Side-chain swaps in a minibinder against an Odoribacter sigma factor

The target is the RNA polymerase sigma-24 subunit, ECF subfamily, from Odoribacter.

Target sequence: MLLNNKRFELFFNTYYEPVYLFSLKYVREEPVAQDIAQNVFVRLYEKRENFYAIEKAKSFAYTTAHNLCLNHLRHSQIAQKYISQREEEEEQNCLHEITYQETLRLLSFAISQLPPQTREIIQLGLEGNNNTEIADLLHISVNTVKSMKKSAYRRLREILGKEYTLLILKLLGW

Starting binder, the first template: STPADRAFARRNPALFAEFERLSKALRSTPKSDDARSNEIWDQLYDLSVAVQDTGDPELIEAFKGSMANLRANL

This is the structural model for those sequences.
């Protein structure tokens, strides 16, 4: 047994904030992210005797947080479109769960590095708005929307790498 | 050529010619030449906007297939 009461306290103190911030980037509501993080660590504590390596406890924590975030987000149209594609790929193989979660975390981190208005443009696009509709909603030109999306494309390519090009295009309205 | 490339070329030969030119340029760019590679990817992005602006669902689907094939062969 790796996580006795003292080791659990150390693990909690080390990973509570990262798990909270991970959850917050998905749900974007501090009280919801706090509830998710607390639930994760309650479940981790209940199963603490099953962990023989720190990496497995960490994987359980992030897998649990991800699933709780997905459940919360399924009641949001923004979240359903974004997460449905990832959920479909994930249902086929538990061995790829960590890779799927790392991809989602990297994508969410990359989006968080964009300026606030650029993130708003992406969110409106995911809600089904075309460039003209986004421009009207934000009181900017269609050319400004396109320019901001191209800047986002360049920045996301820089953070994520060339292998994510099709995903980035999809995020930007493909 | 792939089925996506043939559909793309049939649906909009001018945009396909640009895609093929950029694809060839990208494949011939040394992996160490990040600046040139990024320039080509920027032009591929501009091409994707031009394809989307046509509003042609069949062209858009063919383009997505051609882009997937390009990425897979890099």
């Amino acid at each position: 047994m790796l996580l006795n009461n003292k080791r659990f306290e150390l693990f909690f103190n080390t990973y509570y904030e990262p798990v909270y911030l991970f959850s917050l980037k998905y749900v974007r509501e501090e009280p919801v992210a706090q509830d998710i993080a607390q639930n994760v660590f309650v479940r981790l504590y209940e199963k603490r005797e099953n962990f023989y390596a720190i990496e497995k406890a960490k994987s359980f924590a992030y897998t649990t947080a991800h699933n709780l975030c997905l459940n919360h987000l399924r009641h949001s149209q923004i979240a359903q479109k974004y997460i449905s594609q990832r959920e479909e790929e994930e249902e086929q193989n538990c061995l790829h769960e960590i890779t799927y979660q790392e991809t989602l975390r990297l994508l969410s981190f990359a989006i968080s590095q964009l300026p606030p208005q650029t993130r708003e443009i992406i969110q409106l696009g995911l809600e089904g708005n075309n460039n003209t509709e986004i421009a009207d909603l934000l009181h900017i030109s269609v050319n400004t929307v396109k320019s901001m999306k191209k800047s986002a494309y360049r920045r996301l390519r820089e953070i994520l790498g060339k292998e994510y090009t099709l995903l980035i295009l999809k995020l930007l309205g493909w | 050529s792939t089925p996506a490339d043939r559909a793309f070329a049939r649906r909009n030969p001018a945009l396909f010619a640009e895609f093929e030119r950029l694809s060839k340029a990208l494949r011939s760019t040394p992996k160490s030449d990040d600046a040139r590679s990024n320039e080509i990817w920027d032009q591929l992005y501009d091409l994707s906007v031009a394809v989307q602006d046509t509003g042609d669902p069949e062209l858009i689907e063919a383009f997505k297939g051609s882009m997937a094939n390009l990425r897979a062969n890099l």

None of these binders has been made or tested, so all structures and outcomes are predictions.

Problem. The binder's Asp42 forms a salt bridge with target Arg154. True or false: glutamate in place of Asp42 weakens predicted binding.

Solution. True, it is predicted to weaken, and the template stays. The variant has no reliable bound arrangement. Since the charge is unchanged, the salt bridge may depend on aspartate's shorter reach.

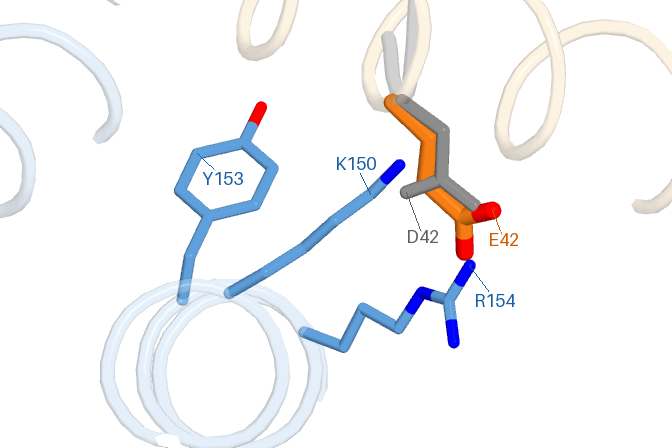
Glutamate (orange) in place of Asp42 (gray), overlaid on the template's pose, with target Lys150, Tyr153 and Arg154 in blue. Dashes in these pictures mark polar contacts in a single prediction; the text counts only contacts that most of the models share.

Problem. The binder's Phe63 rests against target Trp174. Is the variant with tyrosine in place of Phe63 predicted to be a stronger binder?

Solution. No, it is expected to bind about as well, and the swap is not kept. Tyr63 has no lasting target contact, but binder Tyr45 and Val49 now meet Trp174, perhaps making up the loss.

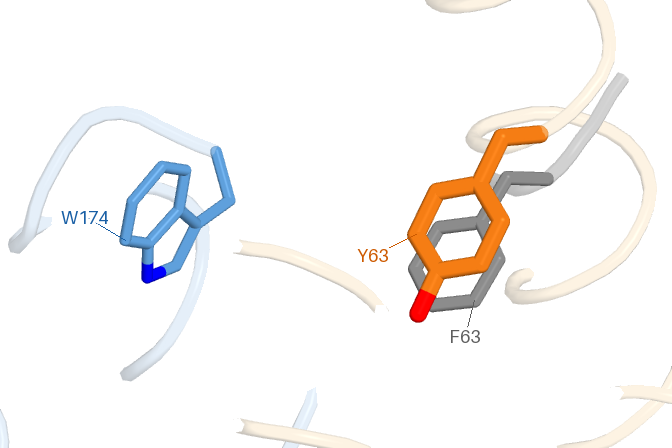
Tyrosine in place of Phe63, with target Trp174.

Problem. The binder's Tyr45 lies against target Lys150, Tyr153 and Leu169. How is the computed favourability of binding affected by tryptophan in place of Tyr45?

Solution. It goes down, so tyrosine stays. Tryptophan keeps those partners and adds target Lys149 and Leu172. The larger ring may fit less comfortably despite touching more.

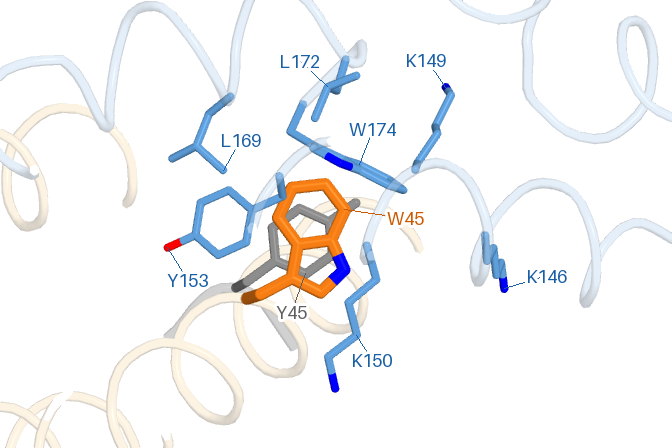
Tryptophan in place of Tyr45, with target Lys149, Lys150, Tyr153, Leu169 and Leu172.

Problem. The binder's Ser48 touches and hydrogen-bonds to target Trp174. Describe the change in predicted affinity with arginine in place of Ser48.

Solution. Predicted affinity falls sharply, and serine stays. The variant cannot be placed on the target with confidence. A long, charged side chain probably has trouble fitting where little serine sits.

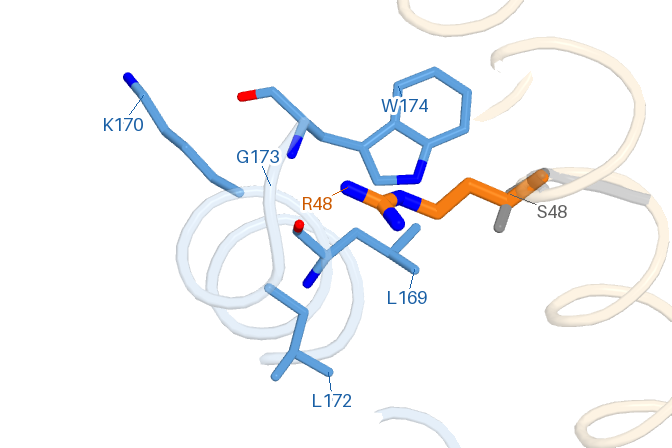
Arginine in place of Ser48, overlaid on the template's pose, with target Leu169, Lys170 and Trp174.

Problem. The binder's Asn38 only grazes target Arg157. True or false: valine in place of Asn38 weakens modelled binding.

Solution. True, modelled binding becomes much weaker, and the swap is dropped. No dependable pose emerges. So light a contact hardly explains the loss, though asparagine's polar amide may suit the neighbouring arginine better than a branched hydrocarbon does.

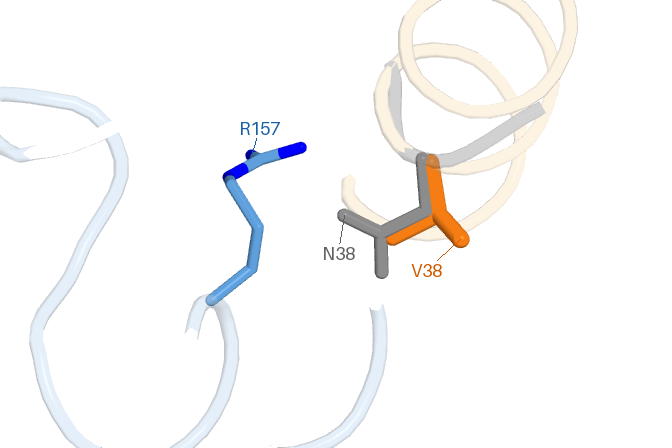
Valine in place of Asn38, overlaid on the template's pose, with target Arg157.

Problem. The binder's Arg71, in its fourth helix, leans on target Leu166. Is the variant with leucine in place of Arg71 expected to bind more strongly?

Solution. Yes, it is predicted to be stronger and becomes the template. Leu71 meets target Thr165 as well as Leu166, while binder Met67 trades target Leu166 for Leu169. A compact, nonpolar side chain seems to suit this largely hydrophobic patch.

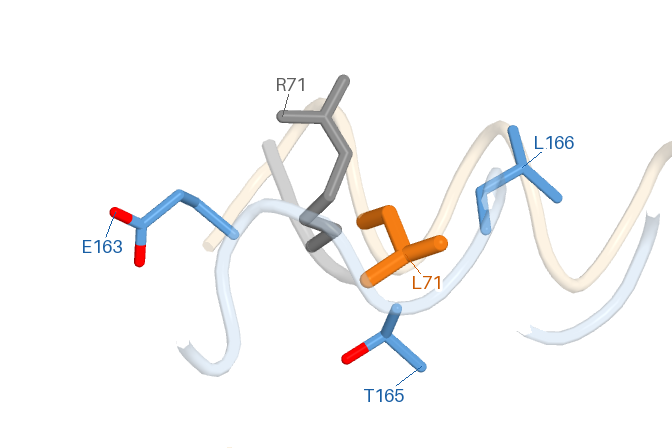
Leucine in place of Arg71, with target Glu163, Thr165 and Leu166.

Problem. The binder's Arg10 has no regular target partner, while its Lys64 touches target Trp174 and hydrogen-bonds to that residue's backbone. How is the computed favourability of binding affected by alanine in place of Arg10 together with tyrosine in place of Lys64?

Solution. It goes up, and both swaps enter the template. Ala10 also lacks a steady partner, while Tyr64 lies against target Leu166 and Lys170. The binder shifts, its Gln52 settling against target Gly173 and its Phe63 and Met67 leaving target Trp174. The ring's packing is a plausible cause, but this variant cannot separate the swaps.

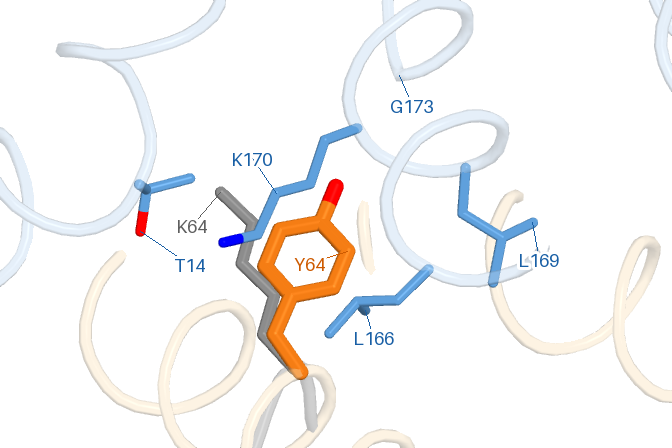
Tyrosine in place of Lys64, with the earlier binder overlaid on the new pose, beside target Thr14, Leu166 and Lys170.

Problem. The binder's Val49, in its third helix, makes no lasting contact with the target. Describe the change in predicted affinity with methionine in place of Val49.

Solution. Predicted affinity rises, and this variant becomes the template. Met49 brushes target Lys149 and Leu172, and binder Asp34 gains a salt bridge to target Lys162. Methionine's flexible reach may help, though such faint contacts explain little.

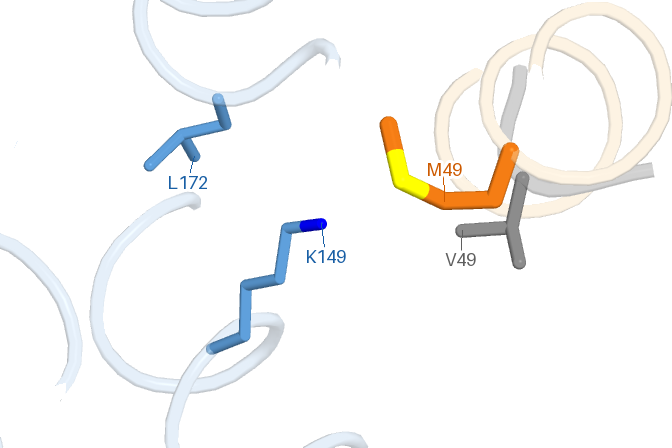
Methionine in place of Val49, with target Lys149 and Leu172.

Problem. The binder's Ala10 has no steady partner, and its Met49 skims target Lys149 and Leu172. True or false: arginine in place of Ala10 plus valine in place of Met49 weakens predicted binding.

Solution. True, it is predicted to weaken, so the template stands. Arg10 finds no lasting contact, and Val49 merely grazes target Lys146. The previous variant, which isolates position 49, suggests that losing methionine contributes.

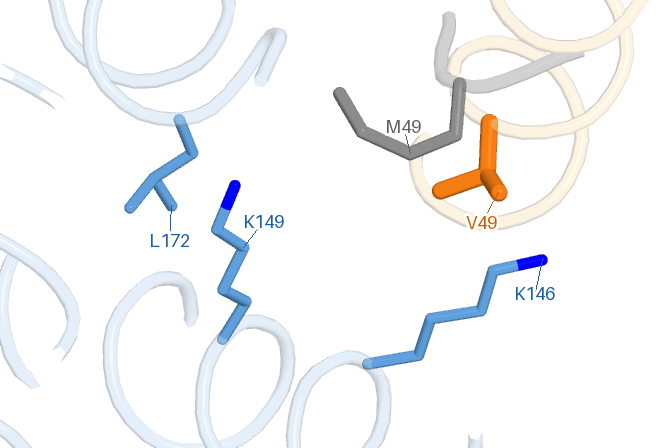
Valine in place of Met49, with target Lys146, Lys149 and Leu172.

Problem. The binder's Gly55 sits in a loop, just within reach of target Met1 and Ile54. Is the variant with tryptophan in place of Gly55 predicted to be a stronger binder?

Solution. No, it is predicted to be far weaker and is set aside. Trp55 presses against target Ile54, Glu55 and Trp174. Binder Met49 and Met67 gain contacts with target Gly173 and Leu166 respectively, but binder Asp34 loses its salt bridge. The loop may need glycine's small size or backbone freedom.

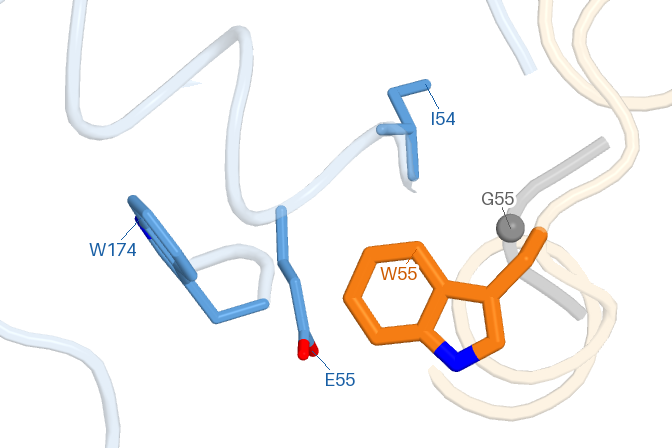
Tryptophan in place of Gly55, with target Ile54, Glu55 and Trp174.

Problem. The binder's Glu58, in its fourth helix, rests on target Leu10. How is the modelled favourability of binding affected by glycine in place of Glu58?

Solution. It is essentially unaffected, and the template keeps glutamate. Gly58 has no persistent target contact, which suggests that touching Leu10 is worth little at this position.

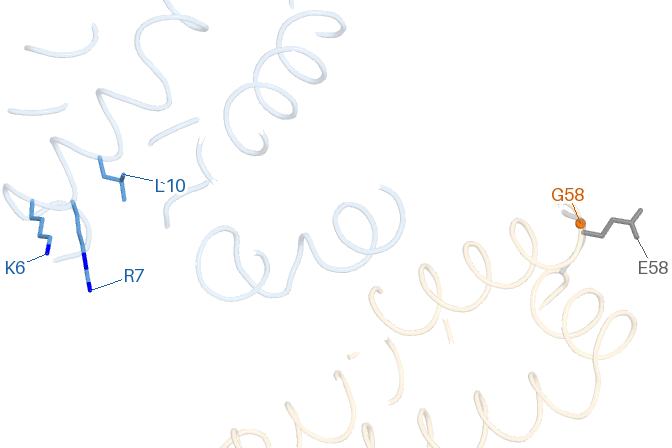
Glycine in place of Glu58, with target Lys6, Arg7 and Leu10.

Problem. The binder's Ser37 lightly touches target Lys162, and its Gly55 grazes target Met1 and Ile54. Describe the change in predicted affinity with tryptophan in place of Ser37 and leucine in place of Gly55.

Solution. Predicted affinity falls steeply, and neither swap is kept. Trp37 still only brushes Lys162, and Leu55 has no stable partner. Binder Tyr45 gains contact with target Leu172, and binder Gln52 hydrogen-bonds to the backbone of target Trp174. These gains do not explain the fall. Losing the loop glycine again is suggestive, but either swap could be responsible.

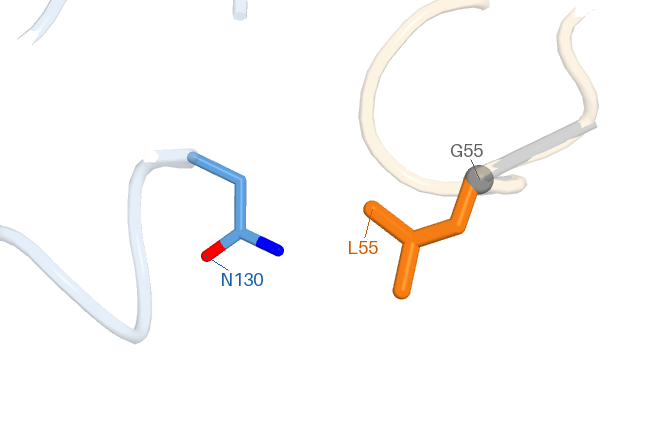
Leucine in place of Gly55, with the earlier binder overlaid on the new pose, and target Asn130.

Problem. The binder's Tyr45 still sits against target Lys150, Tyr153 and Leu169. True or false: histidine in place of Tyr45 weakens computed binding.

Solution. True, computed binding becomes far weaker, and tyrosine stays. The variant has no trustworthy pose. Histidine is smaller and more polar, and since tryptophan also loses, the site seems to favour a ring of tyrosine's size and character.

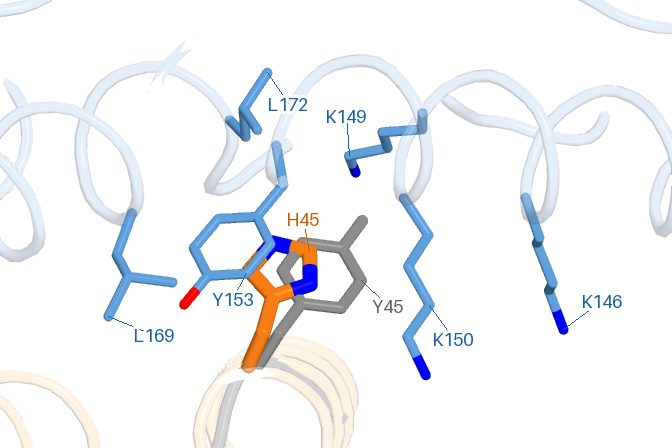
Histidine in place of Tyr45, overlaid on the template's pose, with target Lys150, Tyr153 and Leu169.

Problem. The binder's Tyr64 contacts target Thr14, Leu166 and Lys170. Is the variant with tryptophan in place of Tyr64 expected to be a stronger binder?

Solution. No, it is expected to be much weaker, so the template is unchanged. Trp64 keeps Leu166 and Lys170 but exchanges Thr14 for target Leu169. The binder moves, its Tyr45 hydrogen-bonding to the backbone of target Lys150 and its Asp53 forming a salt bridge with target Lys146. The bulkier ring may force a poorer overall fit.

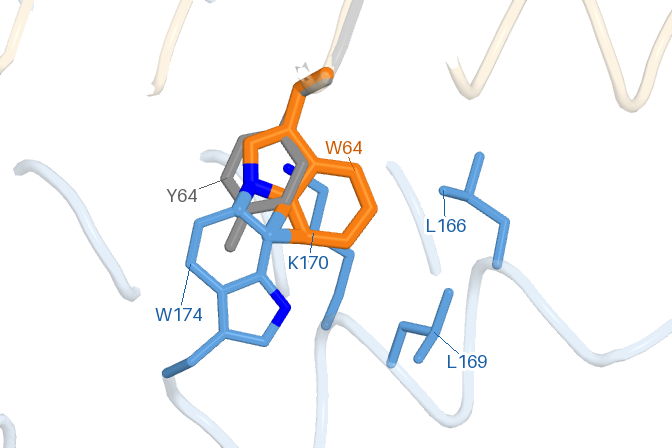
Tryptophan in place of Tyr64, with the earlier binder overlaid on the new pose, beside target Leu166, Leu169 and Lys170.

Problem. The binder's Leu71 nestles against target Thr165 and Leu166. How is the predicted favourability of binding affected by phenylalanine in place of Leu71?

Solution. It goes down, and leucine stays. Phe71 meets target Glu163 instead, the binder repositions, and its Tyr64 loses target Leu166. Hydrophobicity alone seems insufficient, with leucine's shape probably fitting better than a rigid ring.

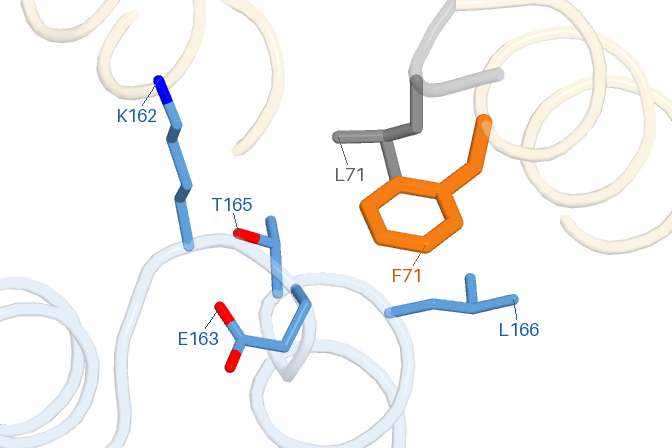
Phenylalanine in place of Leu71, with target Glu163, Thr165 and Leu166.

The best design overall has alanine in place of Arg10, methionine in place of Val49, tyrosine in place of Lys64 and leucine in place of Arg71. Its interface is confidently modelled, and it is predicted to bind far better than the starting binder.

Final sequence: STPADRAFAARNPALFAEFERLSKALRSTPKSDDARSNEIWDQLYDLSMAVQDTGDPELIEAFYGSMANLLANL

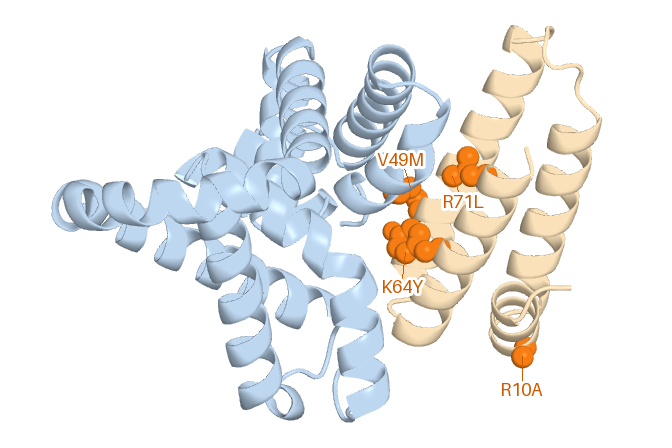
The final complex, with the target pale blue, the binder pale orange and the side chains that differ from the start as orange spheres.

The predictions favour an interface carried by the binder's third and fourth helices. On the third, binder Asp34, Asp42 and Asp46 pair with target Lys162, Arg154 and Lys150 respectively, and binder Asn38 hydrogen-bonds to target Arg157. Binder Trp41, never varied, lies against target Arg157 and Thr165. Among the residues tried, this helix does best with polar asparagine at 38, short acidic aspartate at 42, tyrosine at 45, small serine at 48 and flexible methionine at 49. On the fourth, the predictions favour tyrosine at 64 and leucine at 71, both against target Leu166, while positions 58 and 63 tolerate the swaps tried.

They disfavour larger rings at binder positions 45 and 64, histidine at 45, arginine at 48, arginine or phenylalanine at 71, valine at 38, a longer acid at 42 and bulk in place of the loop's Gly55. Against this target, a side chain's fit appears to matter more than how much it touches.